Designing a minibinder against an alkylhydroperoxidase family enzyme

The target was an alkylhydroperoxidase family enzyme from Pseudomonadota.

Target sequence: MTNTEGRIRLRTREDMTPDQQADYDEKPTSRTNLSRLFAVADTMYPHLRALNLAMATTITLPHAEREVVALATLFLERGEYEIAQHREVARMMGFSDEKVRAIEEQRYGDPMFDARERALLAFTRQVVKSVRVDEYVYAALAAFYDDRQIVETTYVIGNYMMLARISEVAELPIDGVVGASFWKSQAKVEA

Starting binder sequence: MTKEEFEEKAKEILEKLKELYEKLGAEEDFERIKEKMPVVGLNYTVMAGIMAIEMHPDKELKKEIDKAYLELLDLFEKYEKEQK

In silico complex, binder last:
Amino acid sequence: MTNTEGRIRLRTREDMTPDQQADYDEKPTSRTNLSRLFAVADTMYPHLRALNLAMATTITLPHAEREVVALATLFLERGEYEIAQHREVARMMGFSDEKVRAIEEQRYGDPMFDARERALLAFTRQVVKSVRVDEYVYAALAAFYDDRQIVETTYVIGNYMMLARISEVAELPIDGVVGASFWKSQAKVEA
Amino acid sequence: MTKEEFEEKAKEILEKLKELYEKLGAEEDFERIKEKMPVVGLNYTVMAGIMAIEMHPDKELKKEIDKAYLELLDLFEKYEKEQK
Repeated sequence: MTNTEGRIRLRTREDMTPDQQADYDEKPTSRTNLSRLFAVADTMYPHLRALNLAMATTITLPHAEREVVALATLFLERGEYEIAQHREVARMMGFSDEKVRAIEEQRYGDPMFDARERALLAFTRQVVKSVRVDEYVYAALAAFYDDRQIVETTYVIGNYMMLARISEVAELPIDGVVGASFWKSQAKVEA
Repeated sequence: MTKEEFEEKAKEILEKLKELYEKLGAEEDFERIKEKMPVVGLNYTVMAGIMAIEMHPDKELKKEIDKAYLELLDLFEKYEKEQK
């Protein structure tokens, strides 16, 4: 069974509030299916945008470590829409395909992960699956991160758990492959 | 518009993007993004491109890049709408 349209009608620019229209016109990230879904709940939209901006700009957890936590959370929650996006994000950040697969398969003990990454992965899995974190898992994380960063890590986990739930409840379609024929023609020229 | 006009305009915007990424010192990131385009499509290419430079301090160049991506998104949307 294939669902090429989701359960929730996504807003078009015409359906958006004036503030949402401004984002649509000025911010390329507002053109995705996920952003159009956020727009449906216009009472929450500005607050969610502010939270996600803070996680991208003012968070003190390093960018690569934030992505380890995001990937682990998304694979555990099976947030298919966000997984599709974050495979490409991980590649751009220099993650090998094997590293991403090890996170997906929960092979957290693989020698490719250092002690910091293993602490993040173990912490993430317990937060996602148990809410409660064993003392030794917490202590391992606290050896690398201060209280602010531990709270920030927990925010990242909770955020991706929330986004996965929103997108899966909506059965949100993966963004269309707009312009695939053009891009294939560009690839052939360079090959 | 014709296919030829669409492709010419798309190439112009891509060249502008390449030049902007060069100014940020991120040309290799942009070329890697283009390499994945046949697999992931335009929306994911735009997302990956923005995230590749999200930590860069030059806010004005990032605005120019955002604007160029919006031009590209508008162009593709217009062209595909006209083909239906």

All structures and outcomes here were computed, and none was measured.

1. The first candidate carried G41F and L70Q. Binder G41 had grazed target V177 and V178, while L70 lay against target D25, E26 and P28. For predicted binding, the pair was severely harmful. No reliable complex emerged. A ring may have crowded the glycine's space, or glutamine may have covered the target's proline poorly.

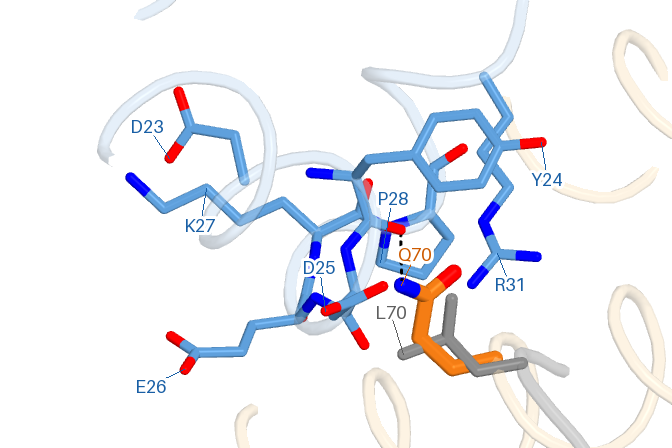
L70Q near target D25, E26 and P28, with the old side chain gray, the new one orange and target residues blue. Throughout, dashed lines are the polar contacts of just the one model drawn; the discussion ignores those that don't recur across predictions.

2. Next came R32M and D74Q. Binder R32 had touched target M92 and hydrogen-bonded to its backbone, and D74 had formed a salt bridge with target R31. With both substitutions, the complex was expected to be far less stable. The binder could not be placed with confidence. Methionine cannot donate that hydrogen bond and glutamine has no charge, so either loss could have mattered.

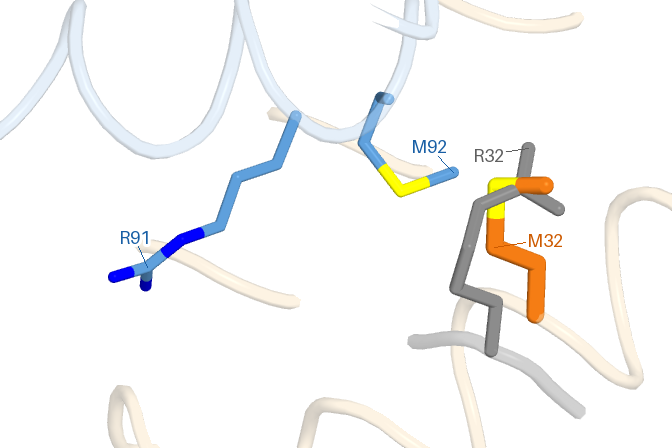
R32M beside target R91 and M92.

3. This candidate combined L14A and L42F. Binder L14 had rested on target F182 and W183, and L42 on target V178, with a hydrogen bond between their backbones. Following these substitutions, modelled binding was essentially unchanged. A14 kept only W183, while F42 reached W183 and moved its backbone bond to target G176. New aromatic contact may have offset the losses.

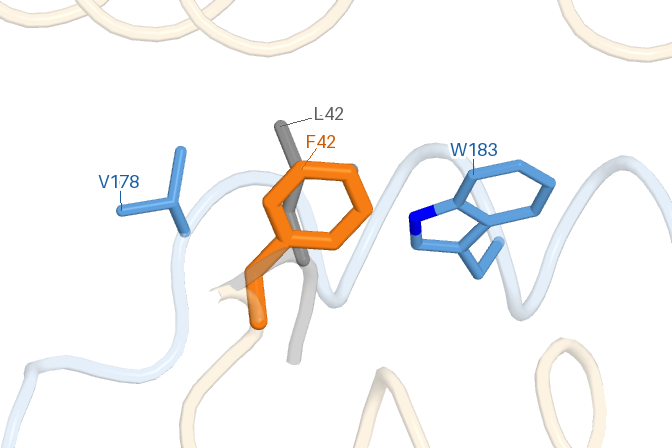
L42F with target V178 and W183.

4. K34Q was paired with D66F. Binder K34 had made a salt bridge with target E190, and D66 had touched target P28. Together they were a setback for predicted binding. Q34 found no lasting partner, while F66 stayed on P28. The lost charge pair was a plausible cause, though the ring's effect could not be separated from it.

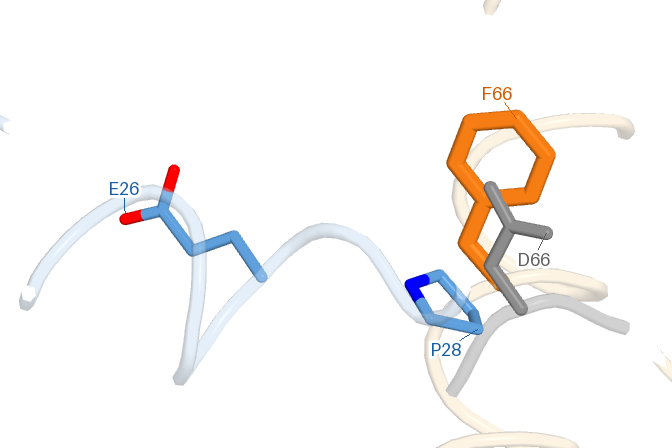
D66F near target E26 and P28.

5. K36E and Y44H came next. Binder K36 had sat near the similarly positive target R91, and Y44 had contacted target A84, Q85, I174 and D175. The mutant was predicted to bind about as avidly as the current lead, still the starting design. E36 touched R91 but approached the negative target E88, perhaps trading one repulsion for another. The smaller H44 retained only Q85 and D175, suggesting that tyrosine's full reach was dispensable.

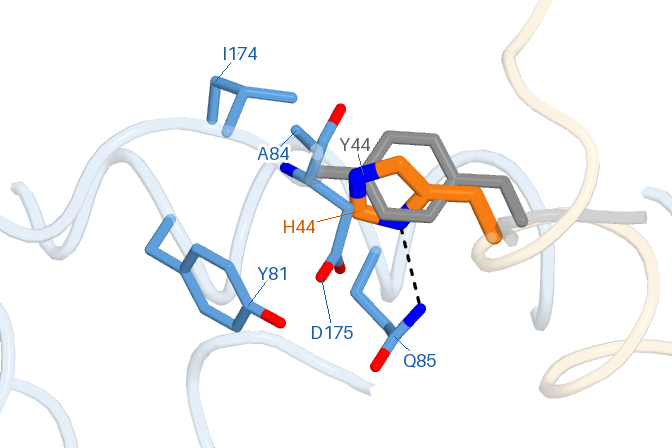
Y44H among target Y81, A84, Q85, I174 and D175.

6. This candidate carried N43G and L70E. Binder N43 had touched target D175, and L70 had covered target D25, E26 and P28. The pair likely made a much looser binder, with no dependable predicted arrangement. Glutamate would bring negative charge to an acidic patch, and glycine could loosen the third helix. Both polar replacements of L70 had now fared badly, although neither came alone.

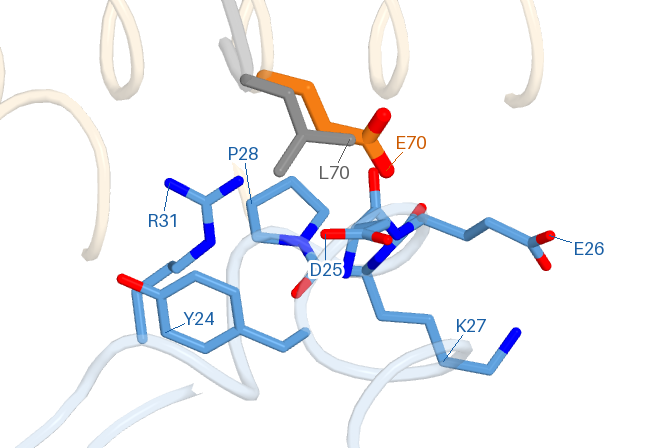
L70E, overlaid on the earlier design's pose, near target D25, E26 and P28.

7. K36R was combined with M47T. Binder K36 had been close to target R91, and M47 had lain against target T29 and T32. For predicted binding, the pair was beneficial, and this candidate became the current lead. R36 formed a salt bridge with target E88 while touching R91, and T47 contacted target T29 and Q85. The backbone of binder Y44 also hydrogen-bonded to Q85. Arginine's reach or threonine's compactness may have improved the fit.

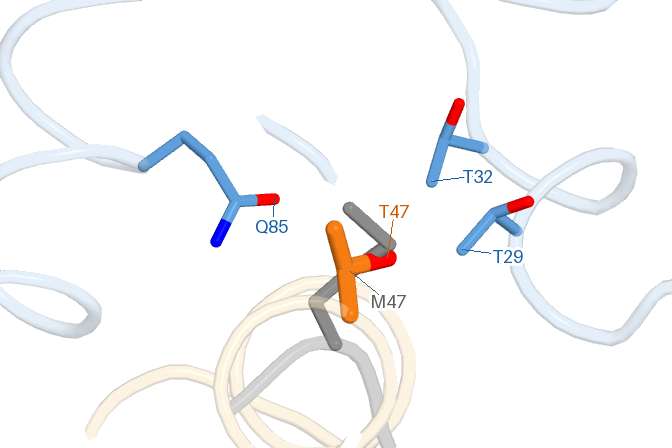
M47T with target T29, T32 and Q85.

8. R32G and K34Y followed. In the current lead, binder R32 only brushed target R91 and M92, and K34 had no persistent partner. With these substitutions, the complex was computed to be far less stable. The binder shifted: Y34 met target W183 and A187, G32 made no lasting contact, and binder D29 and I33 left target M92. Glycine may have weakened the second helix, or tyrosine may have favored a poorer placement.

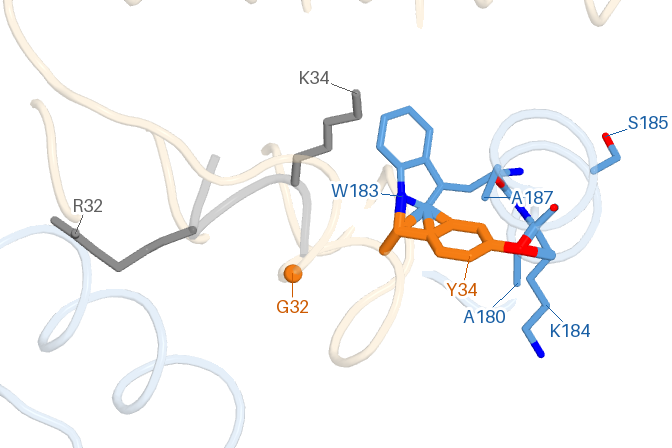
K34Y and R32G in superimposed binders, with target A180, W183, K184, S185 and A187.

9. This candidate introduced Y44Q and D66S. Binder Y44 had contacted target Y81, A84, Q85, I174 and D175, with hydrogen bonds to Y81 and Q85, while D66 touched target P28. Following the substitutions, predicted binding improved, and the candidate became the current lead. Q44 kept only its backbone bond to Q85, and S66 remained on P28. The contacts did not explain the gain.

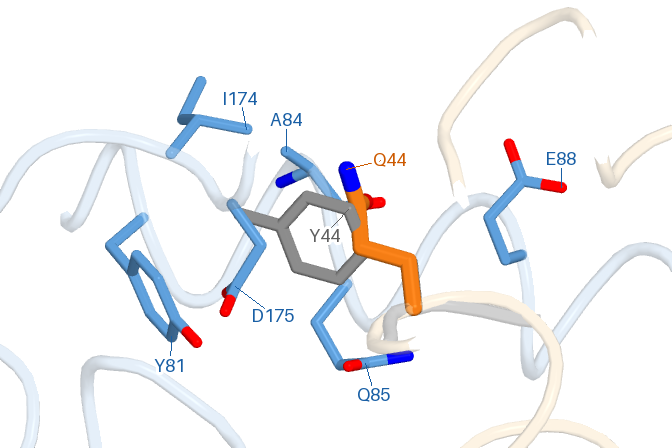
Y44Q near target Y81, A84, Q85, E88, I174 and D175.

10. N43E was paired with M55A. Binder N43 had hydrogen-bonded to target D175 and the backbone of target R31, and M55 had touched target T57 and H63. The pair was a neutral change for modelled binding. E43 still touched D175 but lost the hydrogen bonds, and A55 retained only H63. The lost interactions apparently contributed little.

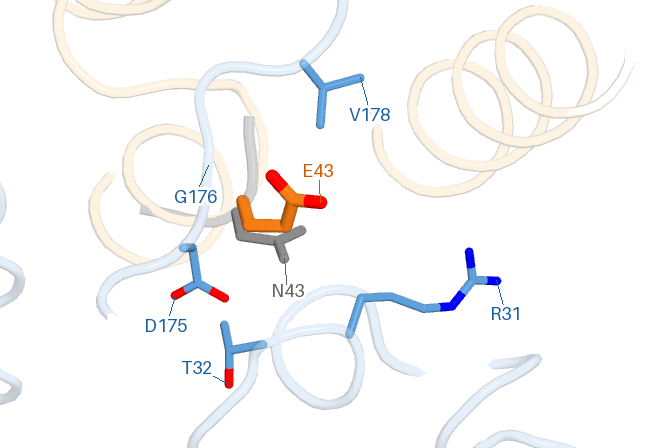
N43E with target R31, T32, D175, G176 and V178.

11. Next were L42M and S66Y. Binder L42 had leaned on target W183, and S66 on target P28. The mutant was expected to bind about as avidly as the current lead. Both new residues kept those partners, and contacts added elsewhere brought no evident benefit. Methionine probably served as an equivalent hydrophobic group, and position 66 evidently had room for a ring.

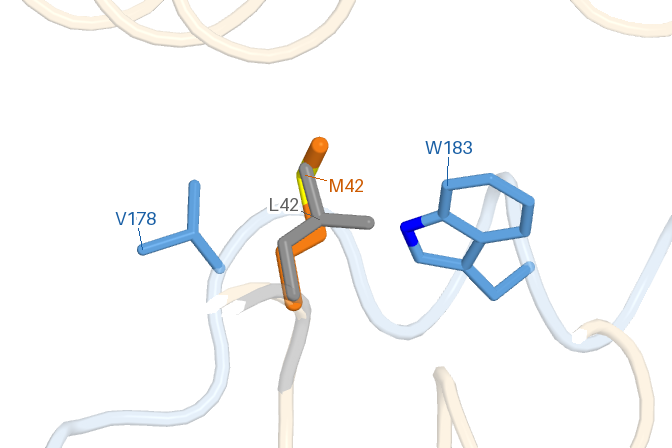
L42M beside target V178 and W183.

12. This candidate carried V40I and K81R. Binder V40 had touched target E88, while K81 had no regular contact with the target. The substitutions left the predicted complex neither tighter nor looser. I40 stayed against E88, and R81 remained unengaged. Both preserved the original side chain's character, which probably explained the indifference.

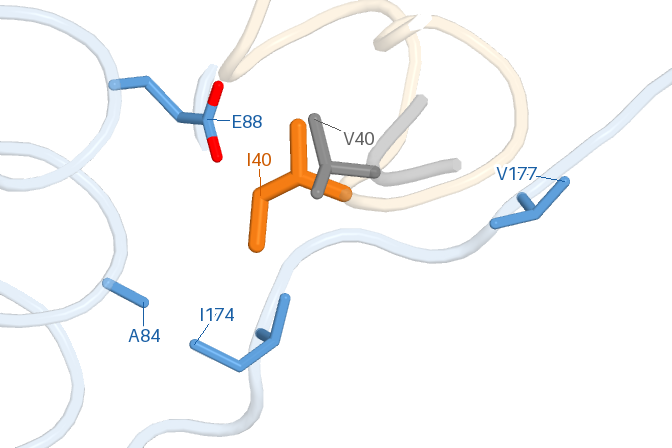
V40I near target A84, E88, I174 and V177.

13. M37L came with S66D, which restored the starting aspartate. Binder M37 had rested on target W183, and S66 on target P28. For computed binding, the pair was beneficial, and it was carried into the current lead. Both positions kept their partners. Elsewhere, binder L42 regained its backbone bond to target V178, P38 reached target K184 and A48 met target M92, while N43 lost its hydrogen bonds. The less flexible leucine may have seated this region better, but its effect was not isolated.

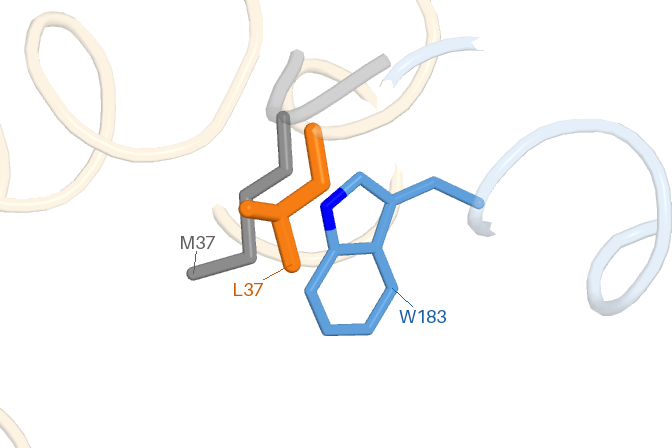
M37L against target W183.

14. P38S was combined with T45V. Binder P38 had contacted target W183 and K184, and T45 had skimmed target M92. With both substitutions, the complex was predicted to be less stable. S38 kept proline's partners, but V45 had none. Binder L42 lost its backbone bond to target V178, and R32 and A48 no longer lay against target M92. Proline's rigidity or threonine's hydroxyl may have supported the local shape.

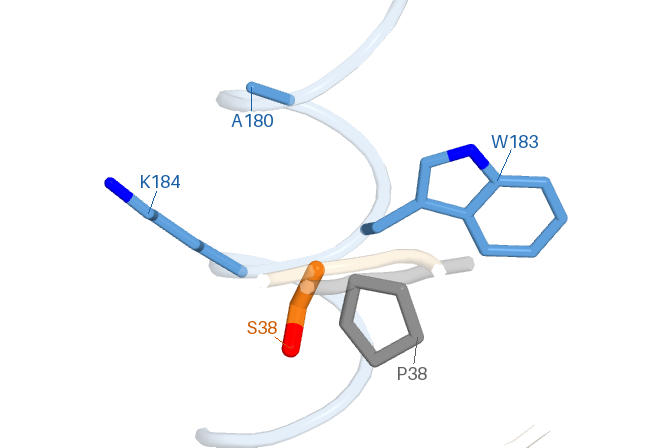
P38S with target A180, W183 and K184.

15. This candidate carried D29S and R36W. Binder D29 had lightly touched target M92, and R36 had formed a salt bridge with target E88 while contacting target R91. Following the substitutions, modelled binding was impaired. S29 hydrogen-bonded to the backbone of M92, while binder R32 moved its bond from there to the backbone of R91. W36 touched E88 and R91 but could not form a salt bridge, a likely cost.

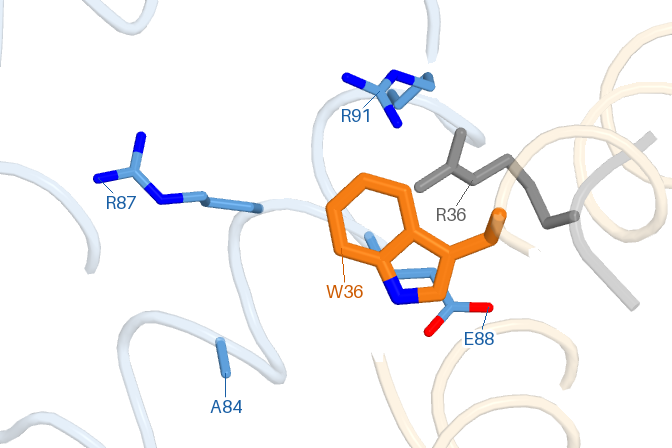
R36W near target A84, R87, E88 and R91.

The best design was candidate 13, which differed from the start by K36R, M37L, Y44Q and M47T. Its interface was confidently modelled, and its predicted binding was far better than the starting design's.

Final binder sequence: MTKEEFEEKAKEILEKLKELYEKLGAEEDFERIKERLPVVGLNQTVTAGIMAIEMHPDKELKKEIDKAYLELLDLFEKYEKEQK

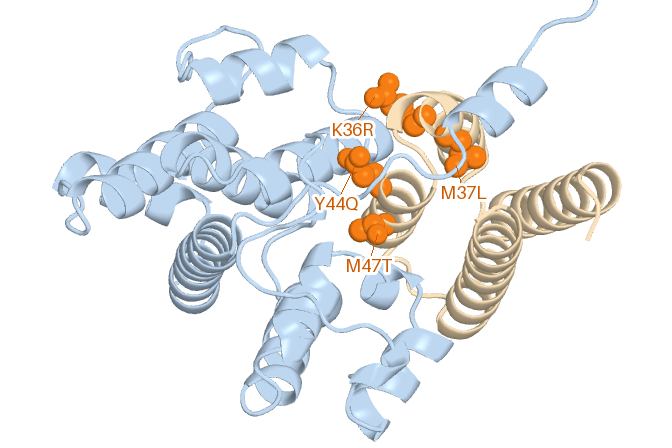
The final complex, with the target pale blue, the binder pale orange and side chains differing from the start as orange spheres.

Because substitutions came in pairs, the preferences of single positions remained inferences. The predictions favored nonpolar cover for the target's aromatic residues: binder F6, A10 and F76 on F182, and binder L14, L37, P38, L72 and F76 on W183. Target P28 was covered by binder I50, Y69, L70 and L73, and target M92 by binder I33, A48 and A52.

Around these patches, the predictions favored complementary charges: binder R36 facing target E88, binder D74 and E77 facing target R31, and binder E54 facing target R66. They also favored keeping binder R32 by the backbone of target M92, with Q44 and the compact T47 beside target Q85. Binder position 42 accepted several hydrophobic residues, and position 66 varied widely without a consistent trend.

The predictions argued against polar residues at binder position 70, replacing R32, G41 or P38, glycine at 43 and tryptophan at 36. Extra contacts alone did not reliably improve predicted binding.